Recognition of an archease domain by a small helical binder

The surface covered by the binder ran along one helix of an archease domain-containing protein from a Planctomycetaceae bacterium and onto the neighboring strands and loops. It mixed hydrophobic side chains with acidic ones. The structures and binding effects described here, however reasonable they seem, were all computed, and none was measured.

Target sequence: MSGVSRQTHGSSSPGLAQDDQAQEERPGRGVLQEGSGSQQPPAAGRRDQSRLGGWARHWCGGSWYKVSSVFETFDHTADLGLRAVADDREGMFAEAARGLTSLLIEEPGALRSDNRFDMPVVGVDLELLLFDLLNELLFQFETTGFLGRDFSVTSTETGLAVEAYGEVIADQPDRLAREIKAITYHGLKVQQQAGRWMAEVIVDI

Starting binder sequence: GHVNKKYKRIVEKALSGEADMEDVKRYVEGLNREEAMGFLMALEFVRLEKGLPNEEVKERFEELHEFIFKVIVEKQ

Structure prediction before any mutation:
Amino acid sequence: MSGVSRQTHGSSSPGLAQDDQAQEERPGRGVLQEGSGSQQPPAAGRRDQSRLGGWARHWCGGSWYKVSSVFETFDHTADLGLRAVADDREGMFAEAARGLTSLLIEEPGALRSDNRFDMPVVGVDLELLLFDLLNELLFQFETTGFLGRDFSVTSTETGLAVEAYGEVIADQPDRLAREIKAITYHGLKVQQQAGRWMAEVIVDI
Amino acid sequence: GHVNKKYKRIVEKALSGEADMEDVKRYVEGLNREEAMGFLMALEFVRLEKGLPNEEVKERFEELHEFIFKVIVEKQ
Repeated sequence: MSGVSRQTHGSSSPGLAQDDQAQEERPGRGVLQEGSGSQQPPAAGRRDQSRLGGWARHWCGGSWYKVSSVFETFDHTADLGLRAVADDREGMFAEAARGLTSLLIEEPGALRSDNRFDMPVVGVDLELLLFDLLNELLFQFETTGFLGRDFSVTSTETGLAVEAYGEVIADQPDRLAREIKAITYHGLKVQQQAGRWMAEVIVDI
Repeated sequence: GHVNKKYKRIVEKALSGEADMEDVKRYVEGLNREEAMGFLMALEFVRLEKGLPNEEVKERFEELHEFIFKVIVEKQ
């Protein structure tokens, strides 16, 4: 409240970010894990619970107990693709929204539909509308726990009107499938082909 | 992640009020369309990571989001 005030110009001068991470501006060449060195991935800053049974339980100690030495490569910024296809644009957006829910929860069909969330998405560019739609839904999930099961999308003069029906997930971690860290713009695509509408987007998990 | 660290840092300063919004907008105007999309991604990433804790941050988010969106559309 009173601790946050609009400062006079703190002017961090956006054009002077000298620690620019130029090495990151060209990540689109895919995964370059080979040749990046055989560094031990075992840093396990990320616990890997996908290992086998009790054997895998010791990974947090940074070693593979059944071999004298081993290396492994892994995706540090793992990605998943979401693709939605429908007969019209509104159906495509609704299906993309359902797809996002399916990435977040184990059994999307088990969601209740007793909560309603309405949201506009403003704009005329279909790819930006898709980006904003998914970001708003992800934000609602992260801040309130709301996950839509059913979606009704209507085109408006200013963009989309979205009605979502679903459930507020509270304190039920076993129902969640995965975390999504970001909706990316890489591979973001909306197109019409052969009378069908297709949306495609990559998410960072 | 795929988030440009420079963009993220600028976004954080814009939303906190540490950076002047008009300076940030000028920076964004200098970006091409692909760079502006990356900046938009950084804005959304910061919202997911830190939320919108008060009305001032929310207003700055909405102002910057609208401006970035405009730049992307204009550079079509």

The 76-residue binder laid its third helix across target L128, F131, F139 and Y185, with further contacts from its fourth helix and N-terminus. Each round made changes to the template, the best binder so far, and was compared with it.

1. Round one was H2E + H65L. Binder H2 had hydrogen-bonded to target D79 and rested against D204, while binder H65 had hydrogen-bonded to target D132. Predicted affinity decreased sharply, and no reliable pose emerged. Glutamate probably repelled the aspartates, and leucine could not hydrogen-bond, but the two effects were not separable.

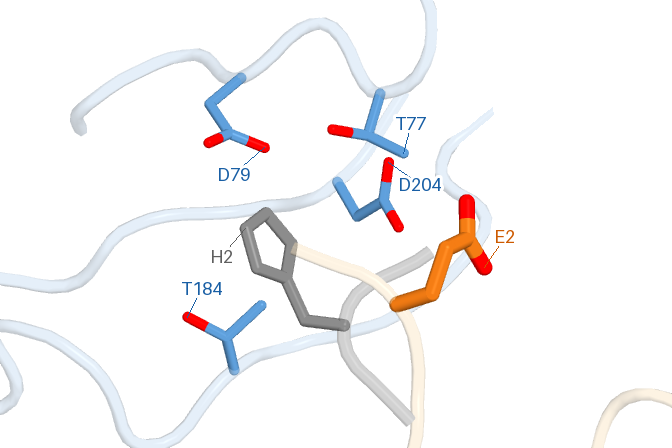
H2E near target D79, T184 and D204, with the old side chain gray, the new one orange and target residues blue. These views use one predicted model apiece and draw its polar contacts as dashes; the discussion ignores those that don't recur across predictions.

2. In E18Y + L48Y, a loop glutamate with no steady contact was replaced along with a leucine lying against target L138, F139 and E142. The variant badly underperformed in silico. It could not be placed with confidence; tyrosine may have been too bulky at 48, though either change could have been responsible.

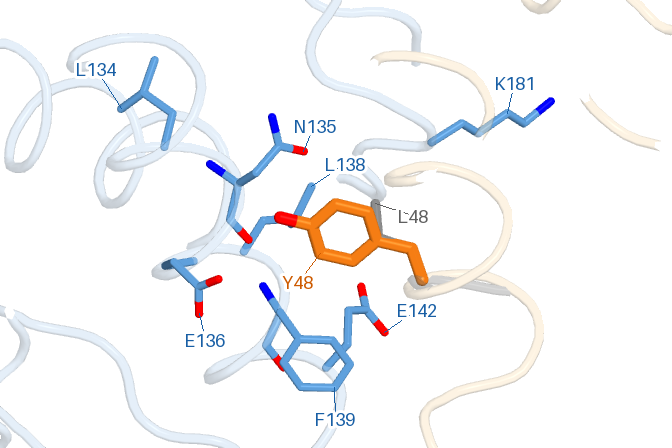
L48Y beside target L138, F139 and E142.

3. E29K + F69Q came next. Binder E29 had no lasting contact, and F69 had touched target G123 and L128. The pair was predicted to strengthen binding greatly and became the template. In a shifted pose, Q69 still met L128 and added a hydrogen bond to target D132, suggesting that a polar donor suited this acidic edge. K29 made no steady contact, although its charge may have helped near an acidic surface.

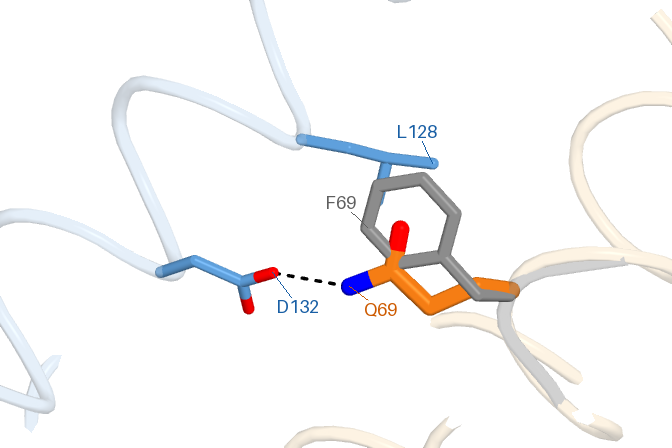
F69Q with target L128 and D132.

4. L48W alone enlarged the residue that met target L138, F139 and E142. By the model, this variant was much less likely to bind. The pose moved, and W48 left F139, touching target L138, E179 and K181 and hydrogen-bonding to E142. The new contacts apparently did not compensate for the leucine's fit.

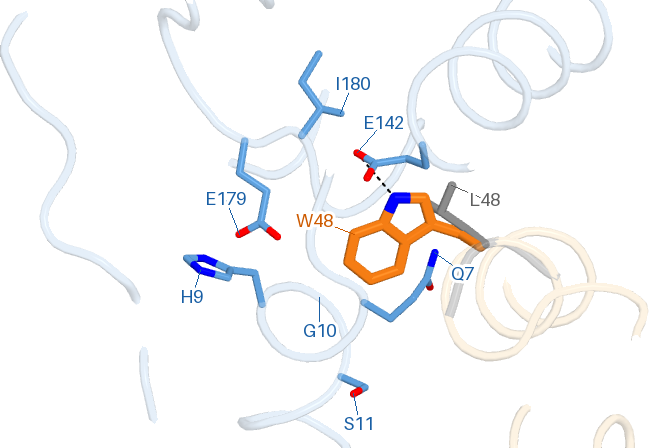
L48W near target E142, E179 and I180.

5. F45Y + G51T altered two marginal positions: binder F45 had grazed target K181 and A182, and G51 had grazed F139. Predicted affinity was essentially unchanged, so the template stayed. Despite a shift in pose, both contacts remained faint, with T51 also brushing target T143. Neither new hydroxyl found a steady partner.

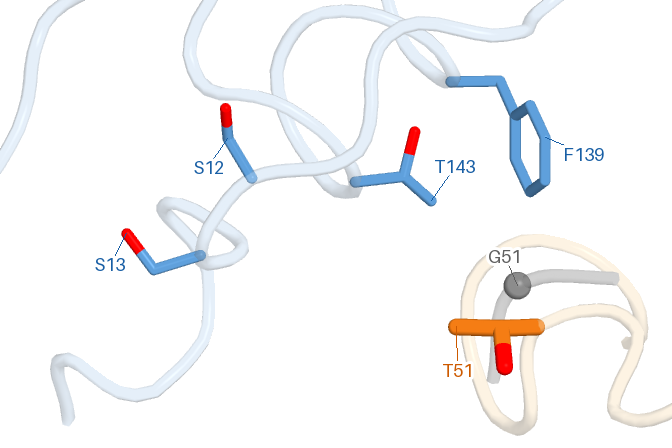
G51T near target F139 and T143.

6. V73M lengthened a fourth-helix residue that had only brushed target D125 and L128. The change was predicted to weaken binding severely. No dependable pose resulted. Methionine may have lacked room, but such slight original contacts left the cause unclear.

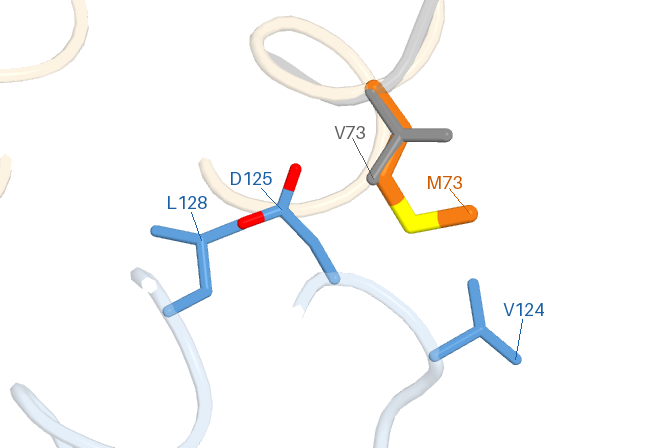
V73M near target V124, D125 and L128.

7. The next pair was G1T + R47Y. Binder G1 had scarcely reached target D204, whereas R47 had formed a salt bridge with target E136 and lain against F139. Predicted affinity fell steeply, and the binder found no convincing placement. Loss of the positive charge beside E136 was the likelier cause, though G1T was not tested separately.

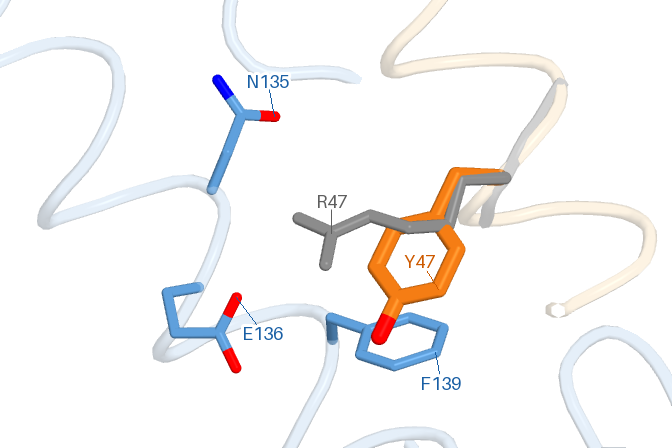
R47Y with target N135, E136 and F139.

8. E34N + G38L changed two residues that had lightly touched target Y185. The variant underperformed in silico. N34 hydrogen-bonded to Y185 and both new side chains pressed against it, but the pose shifted and binder M41 lost its contact with that tyrosine. The additions may have displaced a better arrangement.

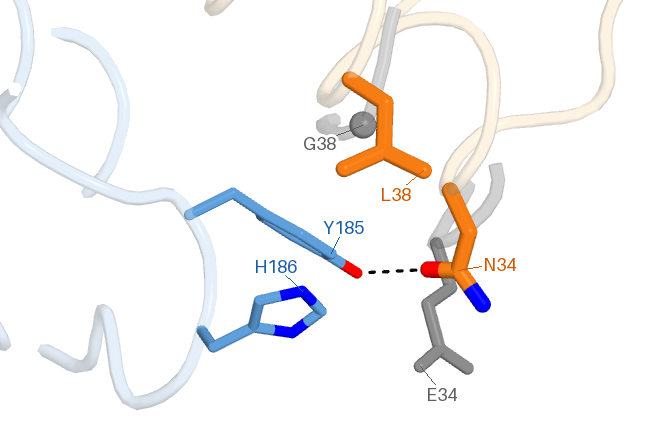
E34N + G38L beside target Y185 and H186.

9. K5E + A14V involved two first-helix residues without steady target contacts. The model judged this variant more likely to bind, and it became the template. Neither new residue engaged the target, and in the altered pose binder R33 lost its salt bridge to target D125. The contacts did not explain the gain.

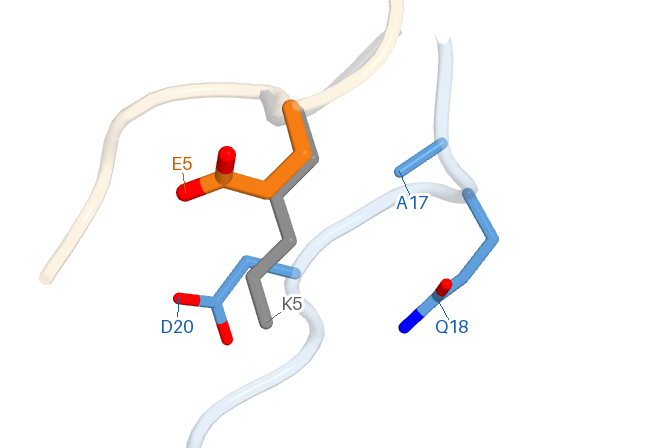
K5E near target A17, Q18 and D20.

10. E5K + H65L restored lysine at a position with no steady contact and replaced the histidine bonded to target D132. The variant was far less likely to bind, by the model, and had no trustworthy pose. Since earlier templates had docked with K5, suspicion fell mainly on the lost hydrogen bond at 65.

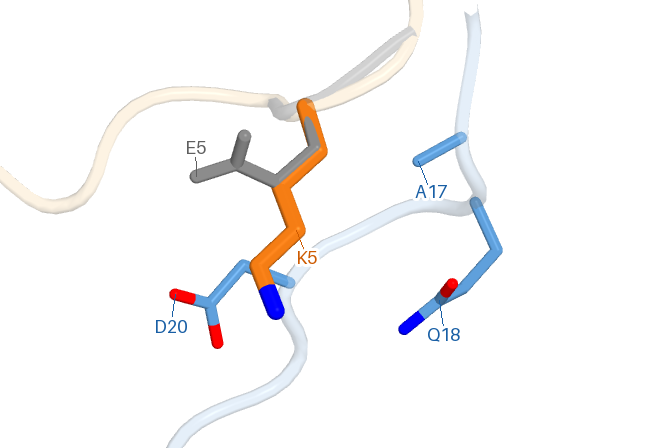
E5K near target A17, Q18 and D20.

11. In L40M + E62Q, the leucine had rested on target F131, and the glutamate had no steady partner. Predicted affinity decreased. M40 still touched F131, and Q62 stayed unengaged. The pose shifted, restoring binder R33's bridge to target D125 and letting binder Q69 hydrogen-bond to the backbone of target V122. These gains left the decline unexplained, although flexible methionine may have fitted F131 less well.

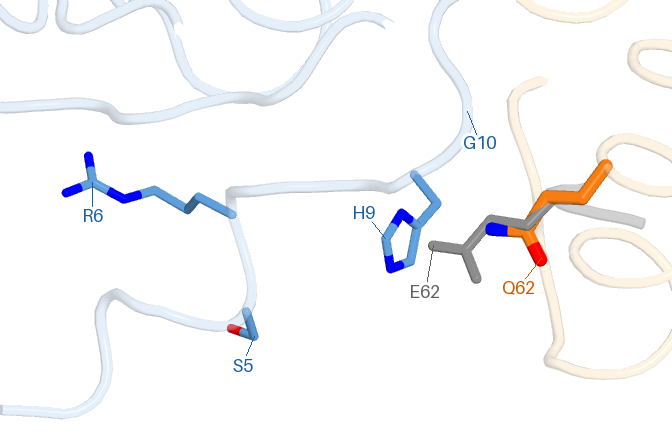
E62Q near target S5, R6, H9 and G10.

12. G38W + R47N replaced the glycine at the fringe of target Y185 and the arginine paired with target E136. The combination fell far short of the template in silico, with no credible pose. Asparagine could not preserve the salt bridge, and tryptophan may have crowded Y185; either might have sufficed.

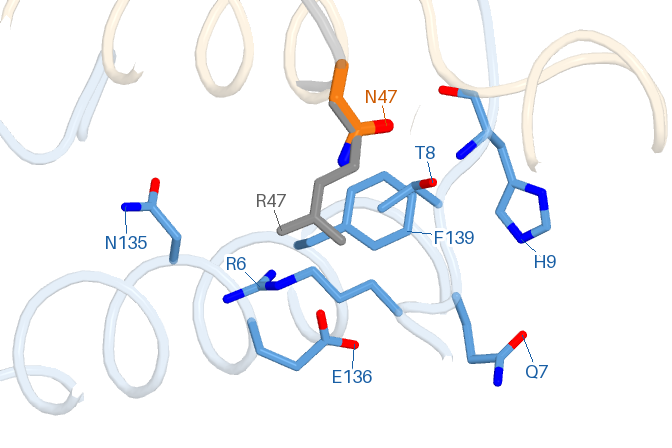
R47N with target N135, E136 and F139.

13. E18Y was tried alone, at a loop position with no lasting target contact. It was predicted to weaken binding greatly. The pose shifted, but Y18 also stayed clear of the target, so contacts offered no explanation. The result showed that the loss in round two could not simply be assigned to L48Y.

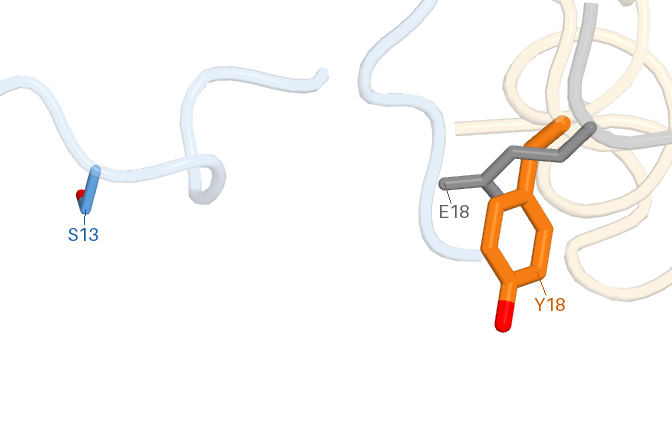
E18Y near target S13.

14. L48W returned on the current template, where the leucine touched target L138 and F139. Predicted affinity again dropped steeply. In a displaced pose, W48 left both residues for target Q18, E142 and K181, while binder R33 regained its bridge to target D125. As before, the large ring seemed unable to occupy the leucine's place against F139.

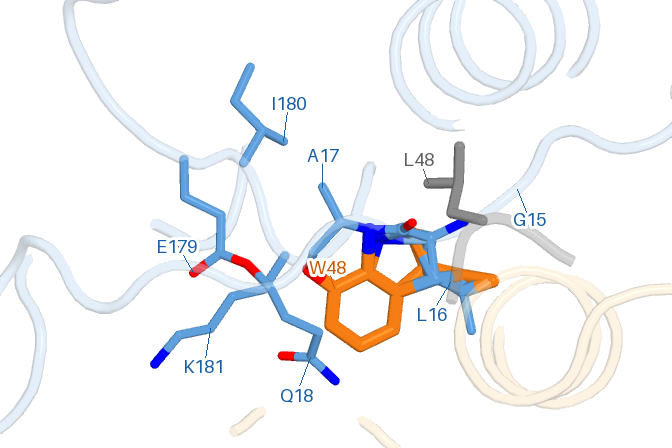
L48W near target Q18, E179 and K181.

15. I10M changed a first-helix residue that made no steady contact with the target. The variant outperformed the template in silico and replaced it. M10 made none either, but the pose adjusted and binder R33 formed a salt bridge with target E127. The benefit was presumably indirect, perhaps through packing among the binder's helices.

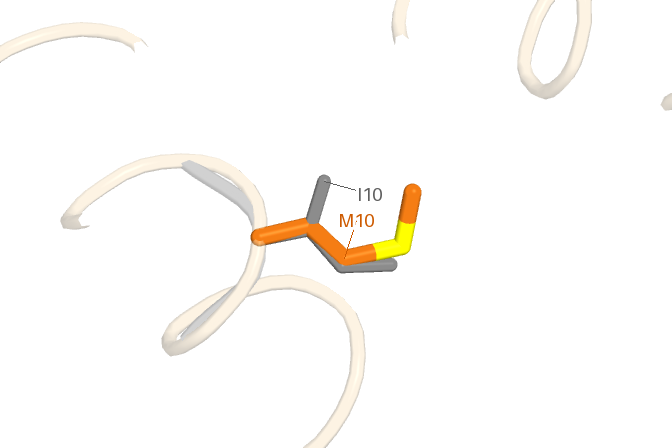
I10M, with no target residue close enough to be drawn.

16. M41A + Q69H followed. Binder M41 had touched target T184 and Y185, and Q69 had met target L128 and hydrogen-bonded to D132. The variant performed about equally in silico and was not retained. H69 preserved both interactions, consistent with histidine serving as another donor. A41 touched only Y185, and binder E44 lost its contact with target F131, evidently at little net cost.

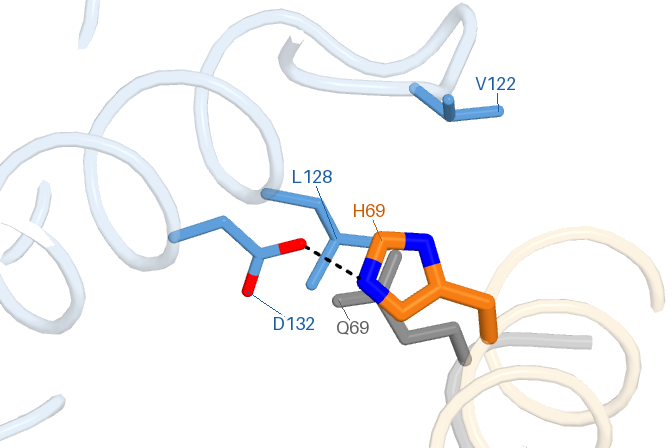
Q69H with target V122, L128 and D132.

17. F45L + R47K replaced the ring that skimmed target K181 and A182 and the arginine that engaged target E136 and F139. Predicted affinity held roughly steady, and the template stood. L45 remained peripheral and K47 kept both interactions, although binder L52 lost touch with F139. A long, positive side chain seemed sufficient at 47.

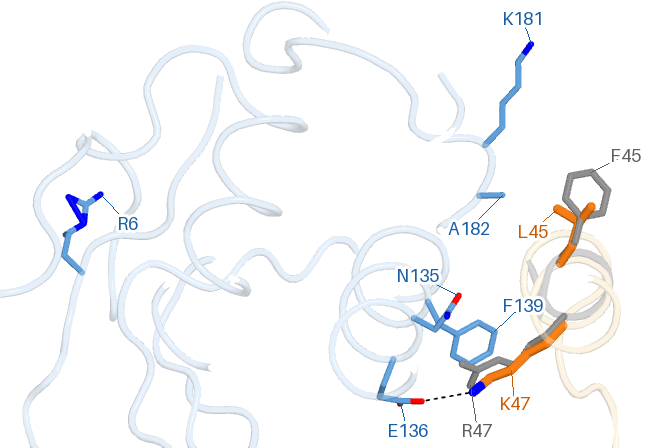
R47K + F45L near target E136, F139, K181 and A182.

18. R47P + E49I removed the same arginine from target E136 and F139, together with a glutamate lacking steady contacts. The model rated binding far less likely and gave no reliable pose. Proline removed the charge and probably disrupted the third helix, though E49I may have contributed.

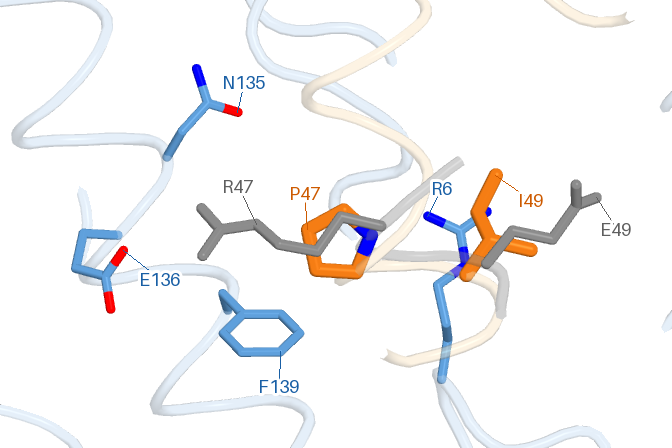
R47P + E49I near target N135, E136 and F139.

The best design was the template from round fifteen, carrying K5E + I10M + A14V + E29K + F69Q. It greatly outperformed the starting binder in silico, and its interface was predicted with confidence.

Final binder sequence: GHVNEKYKRMVEKVLSGEADMEDVKRYVKGLNREEAMGFLMALEFVRLEKGLPNEEVKERFEELHEFIQKVIVEKQ

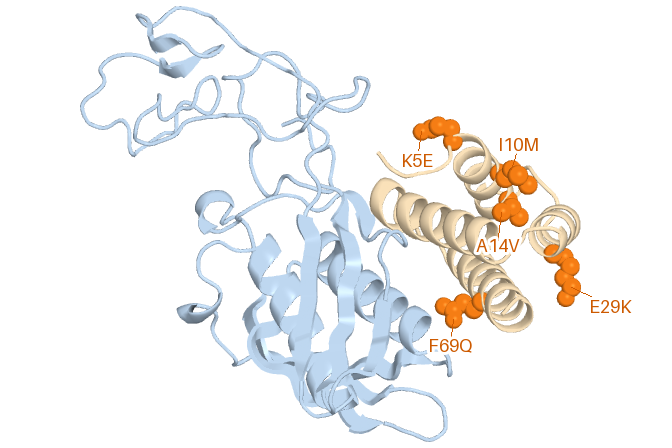
The final complex, with the target pale blue, the binder pale orange and side chains differing from the start as orange spheres.

The predictions favored a hydrophobic center of moderate bulk: binder M37 and I72 on target L128, M37 and M41 on Y185, L40 on F131, L48 on L138 and F139, and L52 on F139. Position 41 tolerated alanine in one paired change. Around this center, the target's acids were best met by positive charges or hydrogen-bond donors: arginine or lysine at binder 47 for target E136, H65 and glutamine or histidine at 69 for D132, H2 for D79, and R33 for D125 and E127. The bridge to D125 did not track predicted affinity.

The model disfavored tryptophan at binder 48, methionine at 73 and tyrosine at 18. It also disfavored every variant that removed the charge at 47, replaced H2 or H65, or enlarged G38, although these always came with a second change. Extra contacts did not guarantee a predicted gain, and four of the five retained changes made no steady contact with the target.